User: How can a nanobody cover a site where hydrophobic side chains lie among charged ones and exposed loop backbone, without burying polar groups unpaired? My target is a bacterial protein annotated as a peptide transporter, possibly just one domain.

Target: MATTNSSYPADLAARLALEQQTSQIKRRDYQAAFMAARSDVKKAMEAGYTLKIIWEHMRDIGRIPFRYETFLKYVRQHITNAPPGSMSHGSAK

Starting nanobody: EVQLVESGGGLVQPGGSLRLSCAASGFPFELFQLHWVRQAPGKGLEWIGRINYFGKTHYAPSLKSLVTISRDNSKNTLYLQMNSLRAEDTATYYCVRPGPDSSGVELGHWGQGTTVTVSS

Co-folded model of the target and the binder:
Amino acid sequence: MATTNSSYPADLAARLALEQQTSQIKRRDYQAAFMAARSDVKKAMEAGYTLKIIWEHMRDIGRIPFRYETFLKYVRQHITNAPPGSMSHGSAK
Amino acid sequence: EVQLVESGGGLVQPGGSLRLSCAASGFPFELFQLHWVRQAPGKGLEWIGRINYFGKTHYAPSLKSLVTISRDNSKNTLYLQMNSLRAEDTATYYCVRPGPDSSGVELGHWGQGTTVTVSS
Repeated sequence: MATTNSSYPADLAARLALEQQTSQIKRRDYQAAFMAARSDVKKAMEAGYTLKIIWEHMRDIGRIPFRYETFLKYVRQHITNAPPGSMSHGSAK
Repeated sequence: EVQLVESGGGLVQPGGSLRLSCAASGFPFELFQLHWVRQAPGKGLEWIGRINYFGKTHYAPSLKSLVTISRDNSKNTLYLQMNSLRAEDTATYYCVRPGPDSSGVELGHWGQGTTVTVSS
């Protein structure tokens, strides 16, 4: 959206806000893609495939659109370290 | 950097039991399958077994009834329990984290090993 009276600081703020919004939409889409694949990723992990091989396959078939490092973060969050009690000390999982 | 440090080796009598530990650091432990491998003096490498992300194990058939692999992800530690030890179990024992492109051990990260000697 163009404005007729923006100063440079206000224009910069508008551009940064658009970049942040675009990044947030992308991140939401990535999480949704991972969660849709989560069951199959877990099954492949149970079958003994490395996470690199699983990611390469999921990327090649179009289910996962993000880099390997991002994939590892989602696996950690939603599969290997999925909480029940991560907020408190002392309990074995 | 990736580090794997084995401990718990030593001298043990035939028929005895021993638990080895492998302390891991420098990588997200829970995101890797892990292996135990041994090498007897003057012999080649012998794969013992592996444990997956969720604790499911697979063993060399000849060792299946004699060993148990376990992991504690909260302590970044891999374990090998050995029972009914015999002289032929004398070896250096290594834990191995596989490389990202293979579930095997040949191109993985290896610890320095811990030596088990089974002798009367």

Reply: All structures and outcomes here are computational predictions, not measurements. Numbering runs sequentially along each chain, not by an antibody scheme.

In the binder's CDR1, L31 rests against target L51, L72, V75, R76 and T80. In CDR2, Y53 covers target M45 and L51 and hydrogen-bonds to the Y49 and L51 backbone. CDR3 meets target T50 and K52.

User: The first trial is Q33H, P100N and S102D. Q33 hydrogen-bonds to the target's G48 backbone. In CDR3, P100 touches target K52 and makes a backbone hydrogen bond to T50, which binder S102 grazes. Would ordering this give me a better binder?

Reply: No, a worse one is predicted, with no reliable pose. Losing glutamine's hydrogen bond may contribute, but the replacements cannot be separated. The starting design remains the incumbent, our best so far.

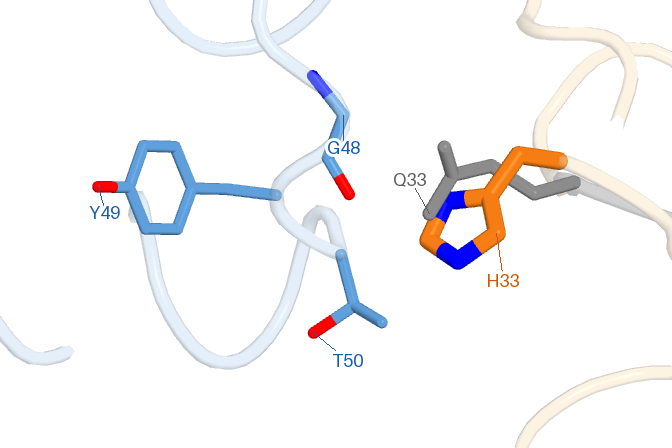
Q33H near target G48, Y49 and T50, with the old side chain gray, the new one orange and target residues blue. Throughout, dashed lines are the polar contacts of just the one model drawn; the text counts only contacts that most of the models share.

User: P28, in CDR1, only brushes target R76. How does P28D fare against the incumbent?

Reply: It fares better in the prediction and becomes the incumbent. D28 also just brushes R76, while binder E30 and L31 lose their packing against target N81 and T80, respectively. Attraction between carboxylate and arginine, which needs no close contact, is the likely benefit.

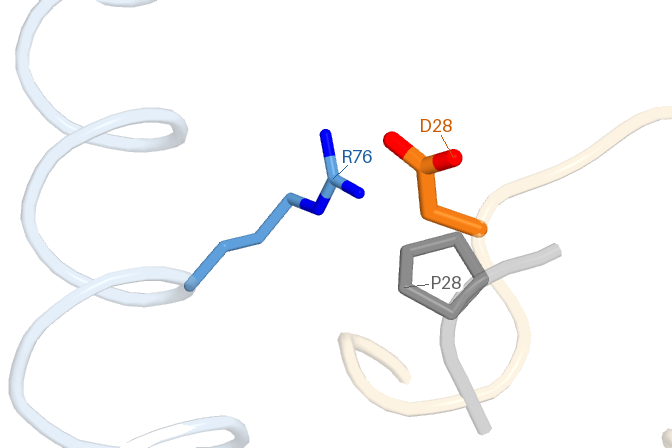
P28D beside target R76.

User: Q33 holds target G48 and P100 meets target T50 and K52, while CDR2's F54 lies against target K42, M45, E46 and I79. Tell me what Q33L, F54W and P100Y do to affinity.

Reply: They lower predicted affinity sharply, leaving no dependable pose. Leucine cannot make glutamine's side-chain hydrogen bond, and the larger rings may not fit.

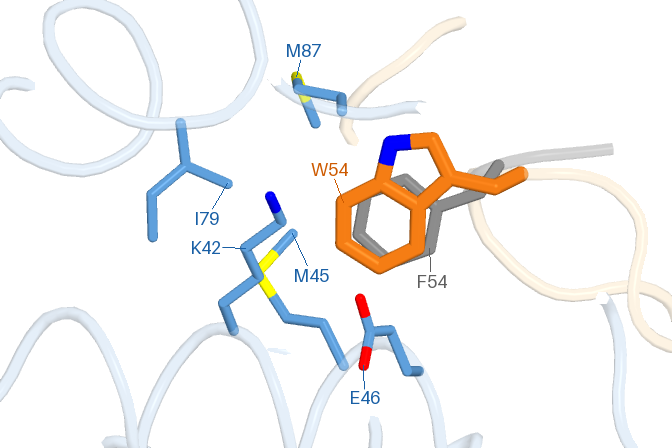
F54W with target K42, M45, E46, I79 and M87.

User: Suppose someone swaps in F54H, G99P and S103R. F54 covers target M45 and I79; in CDR3, G99 skims target T50 and S103 has no lasting contact. Is that an upgrade?

Reply: No, a large predicted downgrade, with the binder's placement uncertain. Histidine may be too polar for that patch, and proline may distort the loop.

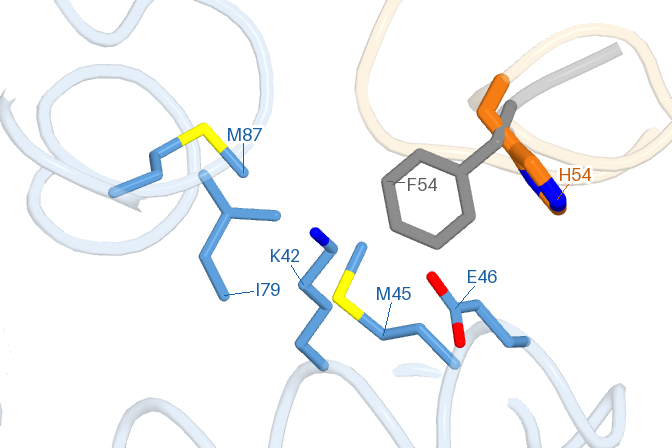
F54H with target K42, M45, E46, I79 and M87.

User: CDR1's E30 forms a salt bridge with target R76 and touches T80, P100 meets target T50 and K52, and S103 is free. Would E30L, P100Y and S103Q give me a better binder?

Reply: No, a far worse one is expected, and no convincing pose emerges. Removing the charge pair or crowding target K52 could be responsible.

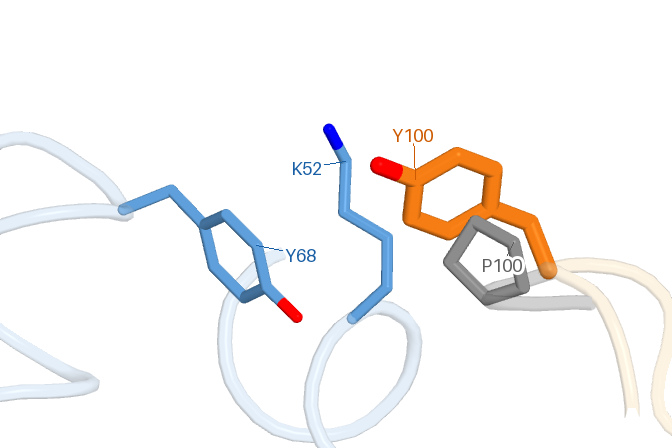
P100Y near target K52 and Y68.

User: L31 contacts target L51, L72 and R76, Q33 holds target G48, and F54 covers target M45 and I79. How does a trial of L31W, Q33Y and F54W fare?

Reply: Far worse, as computed, without a trustworthy pose. Enlarging side chains that already meet the target probably holds the surfaces apart.

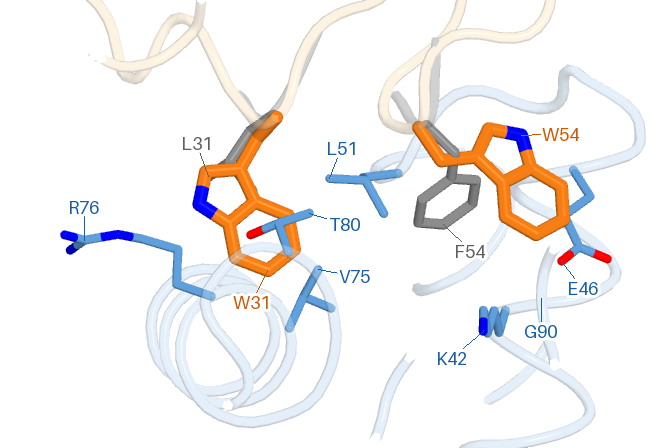
L31W and F54W laid onto the earlier design's pose, with target K42, E46, L51, V75, R76, T80 and G90.

User: What do T57A, P100D and S102G do to affinity? CDR2's T57 has no steady partner, P100 meets target T50 and K52, and S102 grazes that same threonine.

Reply: They raise predicted affinity, and all are carried forward. D100 keeps the backbone hydrogen bond and lysine contact, G102 skims target T50 and I53, and A57 stays free. Negative charge near K52 may help, though no salt bridge appears, and glycine may relax the loop. No replacement earns the credit alone.

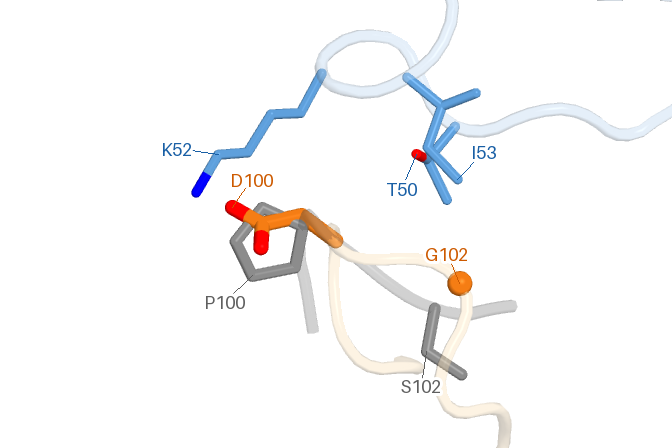
P100D and S102G with target T50, K52 and I53.

User: H58, in CDR2, makes no persistent target contact. Would H58D be an upgrade?

Reply: No, the prediction is more of a wash, so the incumbent keeps H58. D58 finds no steady partner either, suggesting that negative charge helps only where suitably placed.

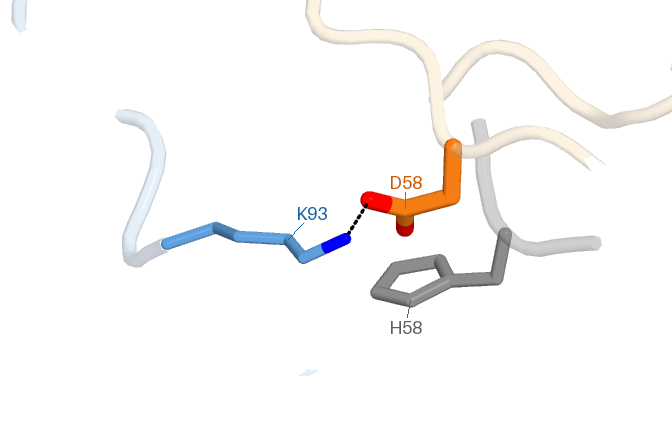
H58D with target K93.

User: In the incumbent, D28 now forms a salt bridge with target R76, Q33 holds target G48, and D100 meets target T50 and K52. Would ordering D28I, Q33Y and D100Y get me a better binder?

Reply: No, a much worse one by prediction, with its pose unresolved. Removing acids beside basic target residues could hurt, as could exchanging glutamine for a bulky ring.

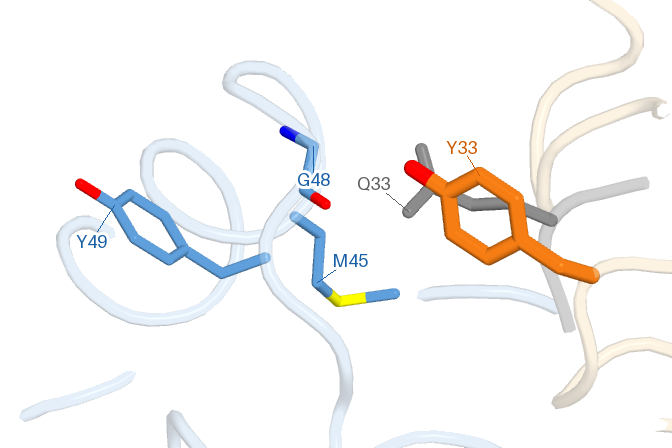
Q33Y near target M45, G48 and Y49.

User: E30 now rests only on target T80, CDR2's N52 brushes target E46, and G102 skims target T50 and I53. How do E30Q, N52H and G102L fare together?

Reply: They are predicted to fare far worse, and the binder cannot be placed reliably. Those light contacts explain little, though added bulk at 52 or 102 might interfere.

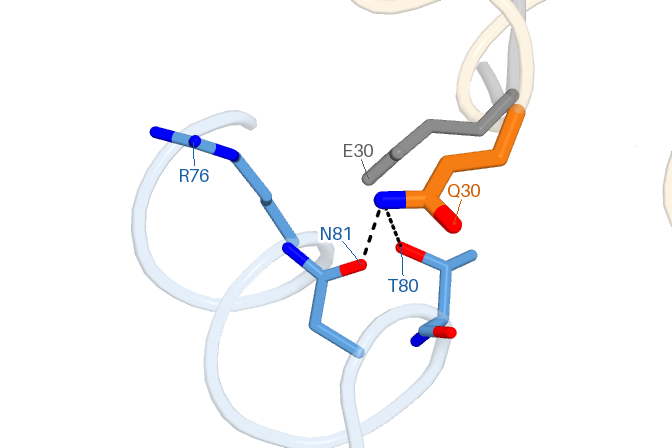
E30Q near target R76, T80 and N81.

User: Tell me what E30D, F32Y and D100P do to affinity. E30 touches target T80, CDR1's F32 has no stable contact, and D100 meets target T50 and K52.

Reply: They leave modelled affinity about unchanged, so the incumbent stays. D30 gains a salt bridge to target R76 and a hydrogen bond to T80, and binder D28 settles against that arginine. Y32 stays free, and P100 keeps the existing contacts. Losing the charge at 100 may offset a gain at 30.

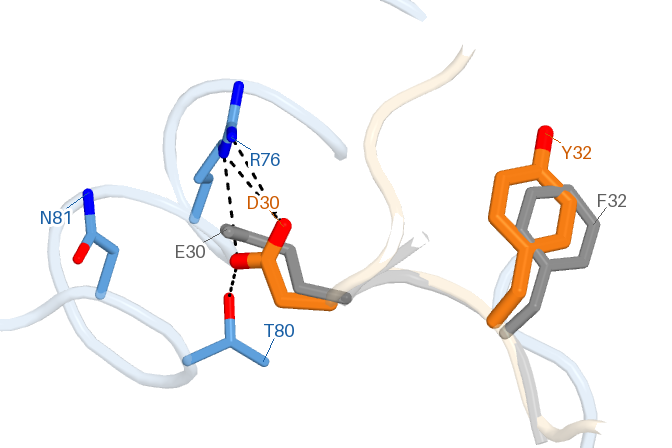
E30D and F32Y with target R76, T80 and N81.

User: Suppose I try L34M in CDR1, with P98G and S103N in CDR3. None of the old residues steadily touches the target. An upgrade?

Reply: No, a steep computed downgrade. The new residues make no steady contacts either, and binder D100 loses its packing against target K52. An indirect change in loop shape is plausible, but the contacts hardly explain so large a drop.

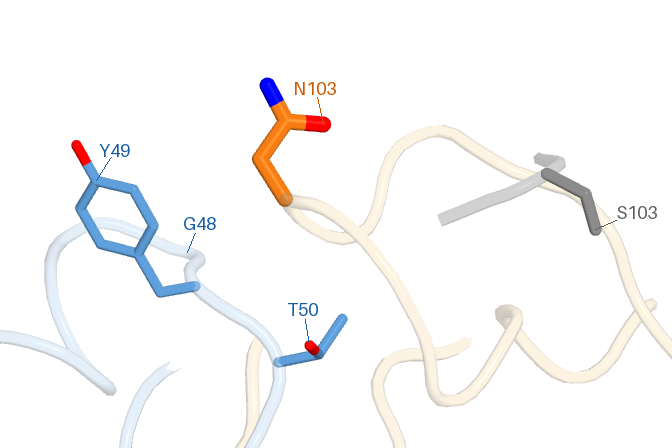
S103N near target G48, Y49 and T50, with the old binder laid onto the new pose.

User: CDR1's F29 has no regular target partner, D100 meets target T50 and K52, and G102 skims target T50 and I53. Would F29I, D100P and G102I make a better binder?

Reply: No, a worse one is predicted. I29 stays out of contact and P100 preserves the contacts, but I102 grazes only T50, and binder D101 comes close to target E56. Repulsion between those acids may contribute.

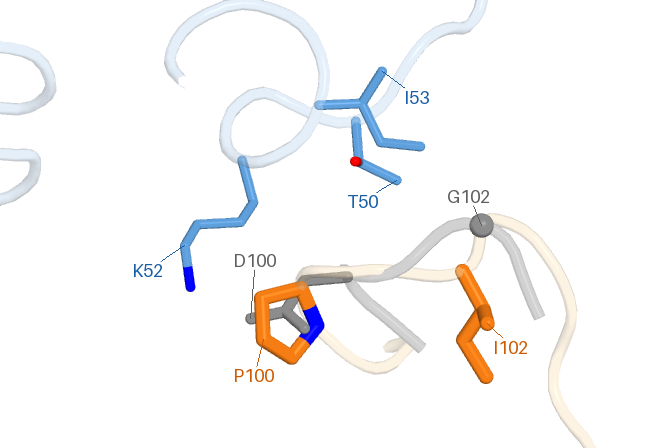
D100P and G102I with target T50, K52 and I53.

User: With E30 resting on target T80, how does E30W alone compare with the incumbent?

Reply: It fares worse in the prediction. W30 spreads across target R76, T80 and N81, while binder L31 loses contact with R76. The broader coverage apparently fails to repay the lost charge and disturbed packing.

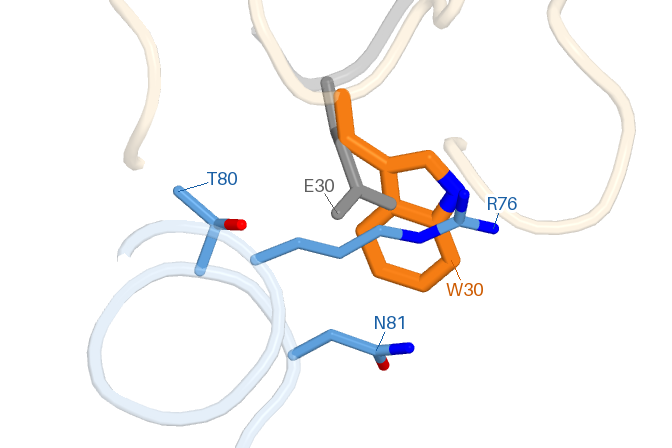
E30W with target R76, T80 and N81.

User: What happens to affinity with E30D, F32Y and P98G? E30 touches target T80, while binder F32 and P98 lack steady contacts.

Reply: Predicted affinity rises, making this the incumbent. D30 again pairs with target R76 and hydrogen-bonds to T80, binder D28 nestles against the arginine, and Y32 and G98 stay free. The shorter acid probably fits better here. Unlike the earlier E30D trial, this one keeps D100 and adds G98, and either could explain the difference, although P98G also occurs in a much poorer variant.

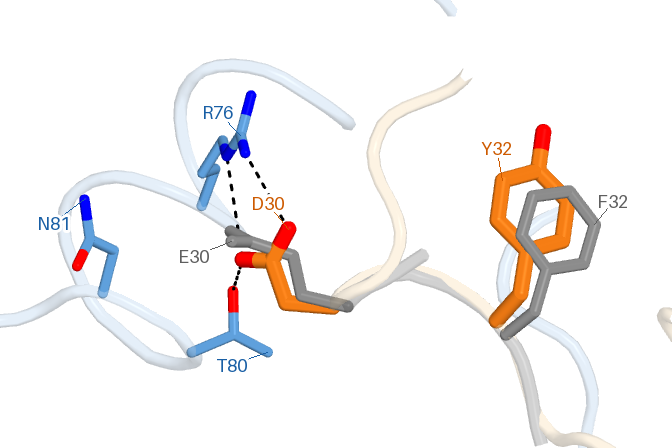
E30D and F32Y beside target R76, T80 and N81.

User: L31 lies against target L51, L72, V75 and R76, Q33 holds target G48, and N52 brushes target M45 and E46. Would swapping in L31D, Q33I and N52H be an upgrade?

Reply: No, a severe predicted downgrade, with no credible pose. Burying aspartate among hydrophobic side chains is probably costly, and isoleucine cannot replace glutamine's hydrogen bond.

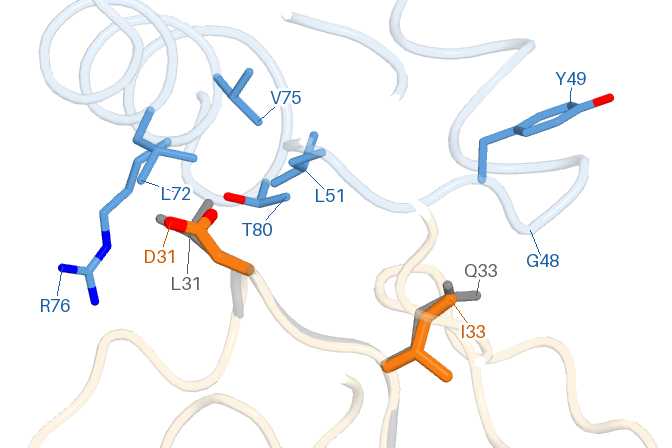
L31D and Q33I laid onto the earlier design's pose, with target G48, Y49, L51, L72, V75, R76 and T80.

User: Which design is best overall?

Reply: The incumbent, carrying P28D, E30D, F32Y, T57A, P98G, P100D and S102G. It is predicted to bind far better than the start, with a confidently modelled interface.

Its sequence: EVQLVESGGGLVQPGGSLRLSCAASGFDFDLYQLHWVRQAPGKGLEWIGRINYFGKAHYAPSLKSLVTISRDNSKNTLYLQMNSLRAEDTATYYCVRGGDDGSGVELGHWGQGTTVTVSS

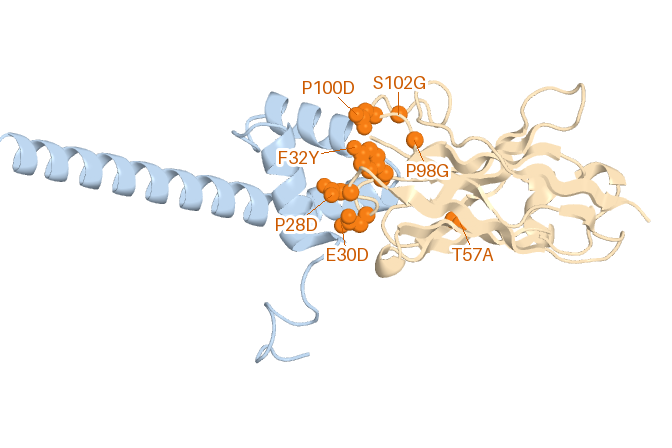
The whole final complex, with the target pale blue, the binder pale orange and side chains that differ from the start as orange spheres.

User: What does this target want from a binder?

Reply: The predictions favor short acids beside its basic residues: binder D28 and D30 around target R76, and binder D100 by target K52. Only D28's benefit is isolated, and position 100's backbone bond to target T50 also forms with proline.

The modelled hydrophobic contact comes from binder L31 against target L51, L72 and V75, binder F54 against target M45 and I79, and binder Y53 against target M45 and L51. Binder Q33 and Y53 supply hydrogen bonds to the target's backbone. That suggests keeping a medium aliphatic side chain at 31, an amide at 33 and the existing aromatics at 53 and 54, though Y53 is never varied.

The predictions disfavor tryptophan at 30. On evidence from combined replacements only, they also argue against bulk or charge at 31, replacing Q33 or F54, histidine at 52 and tyrosine at 100.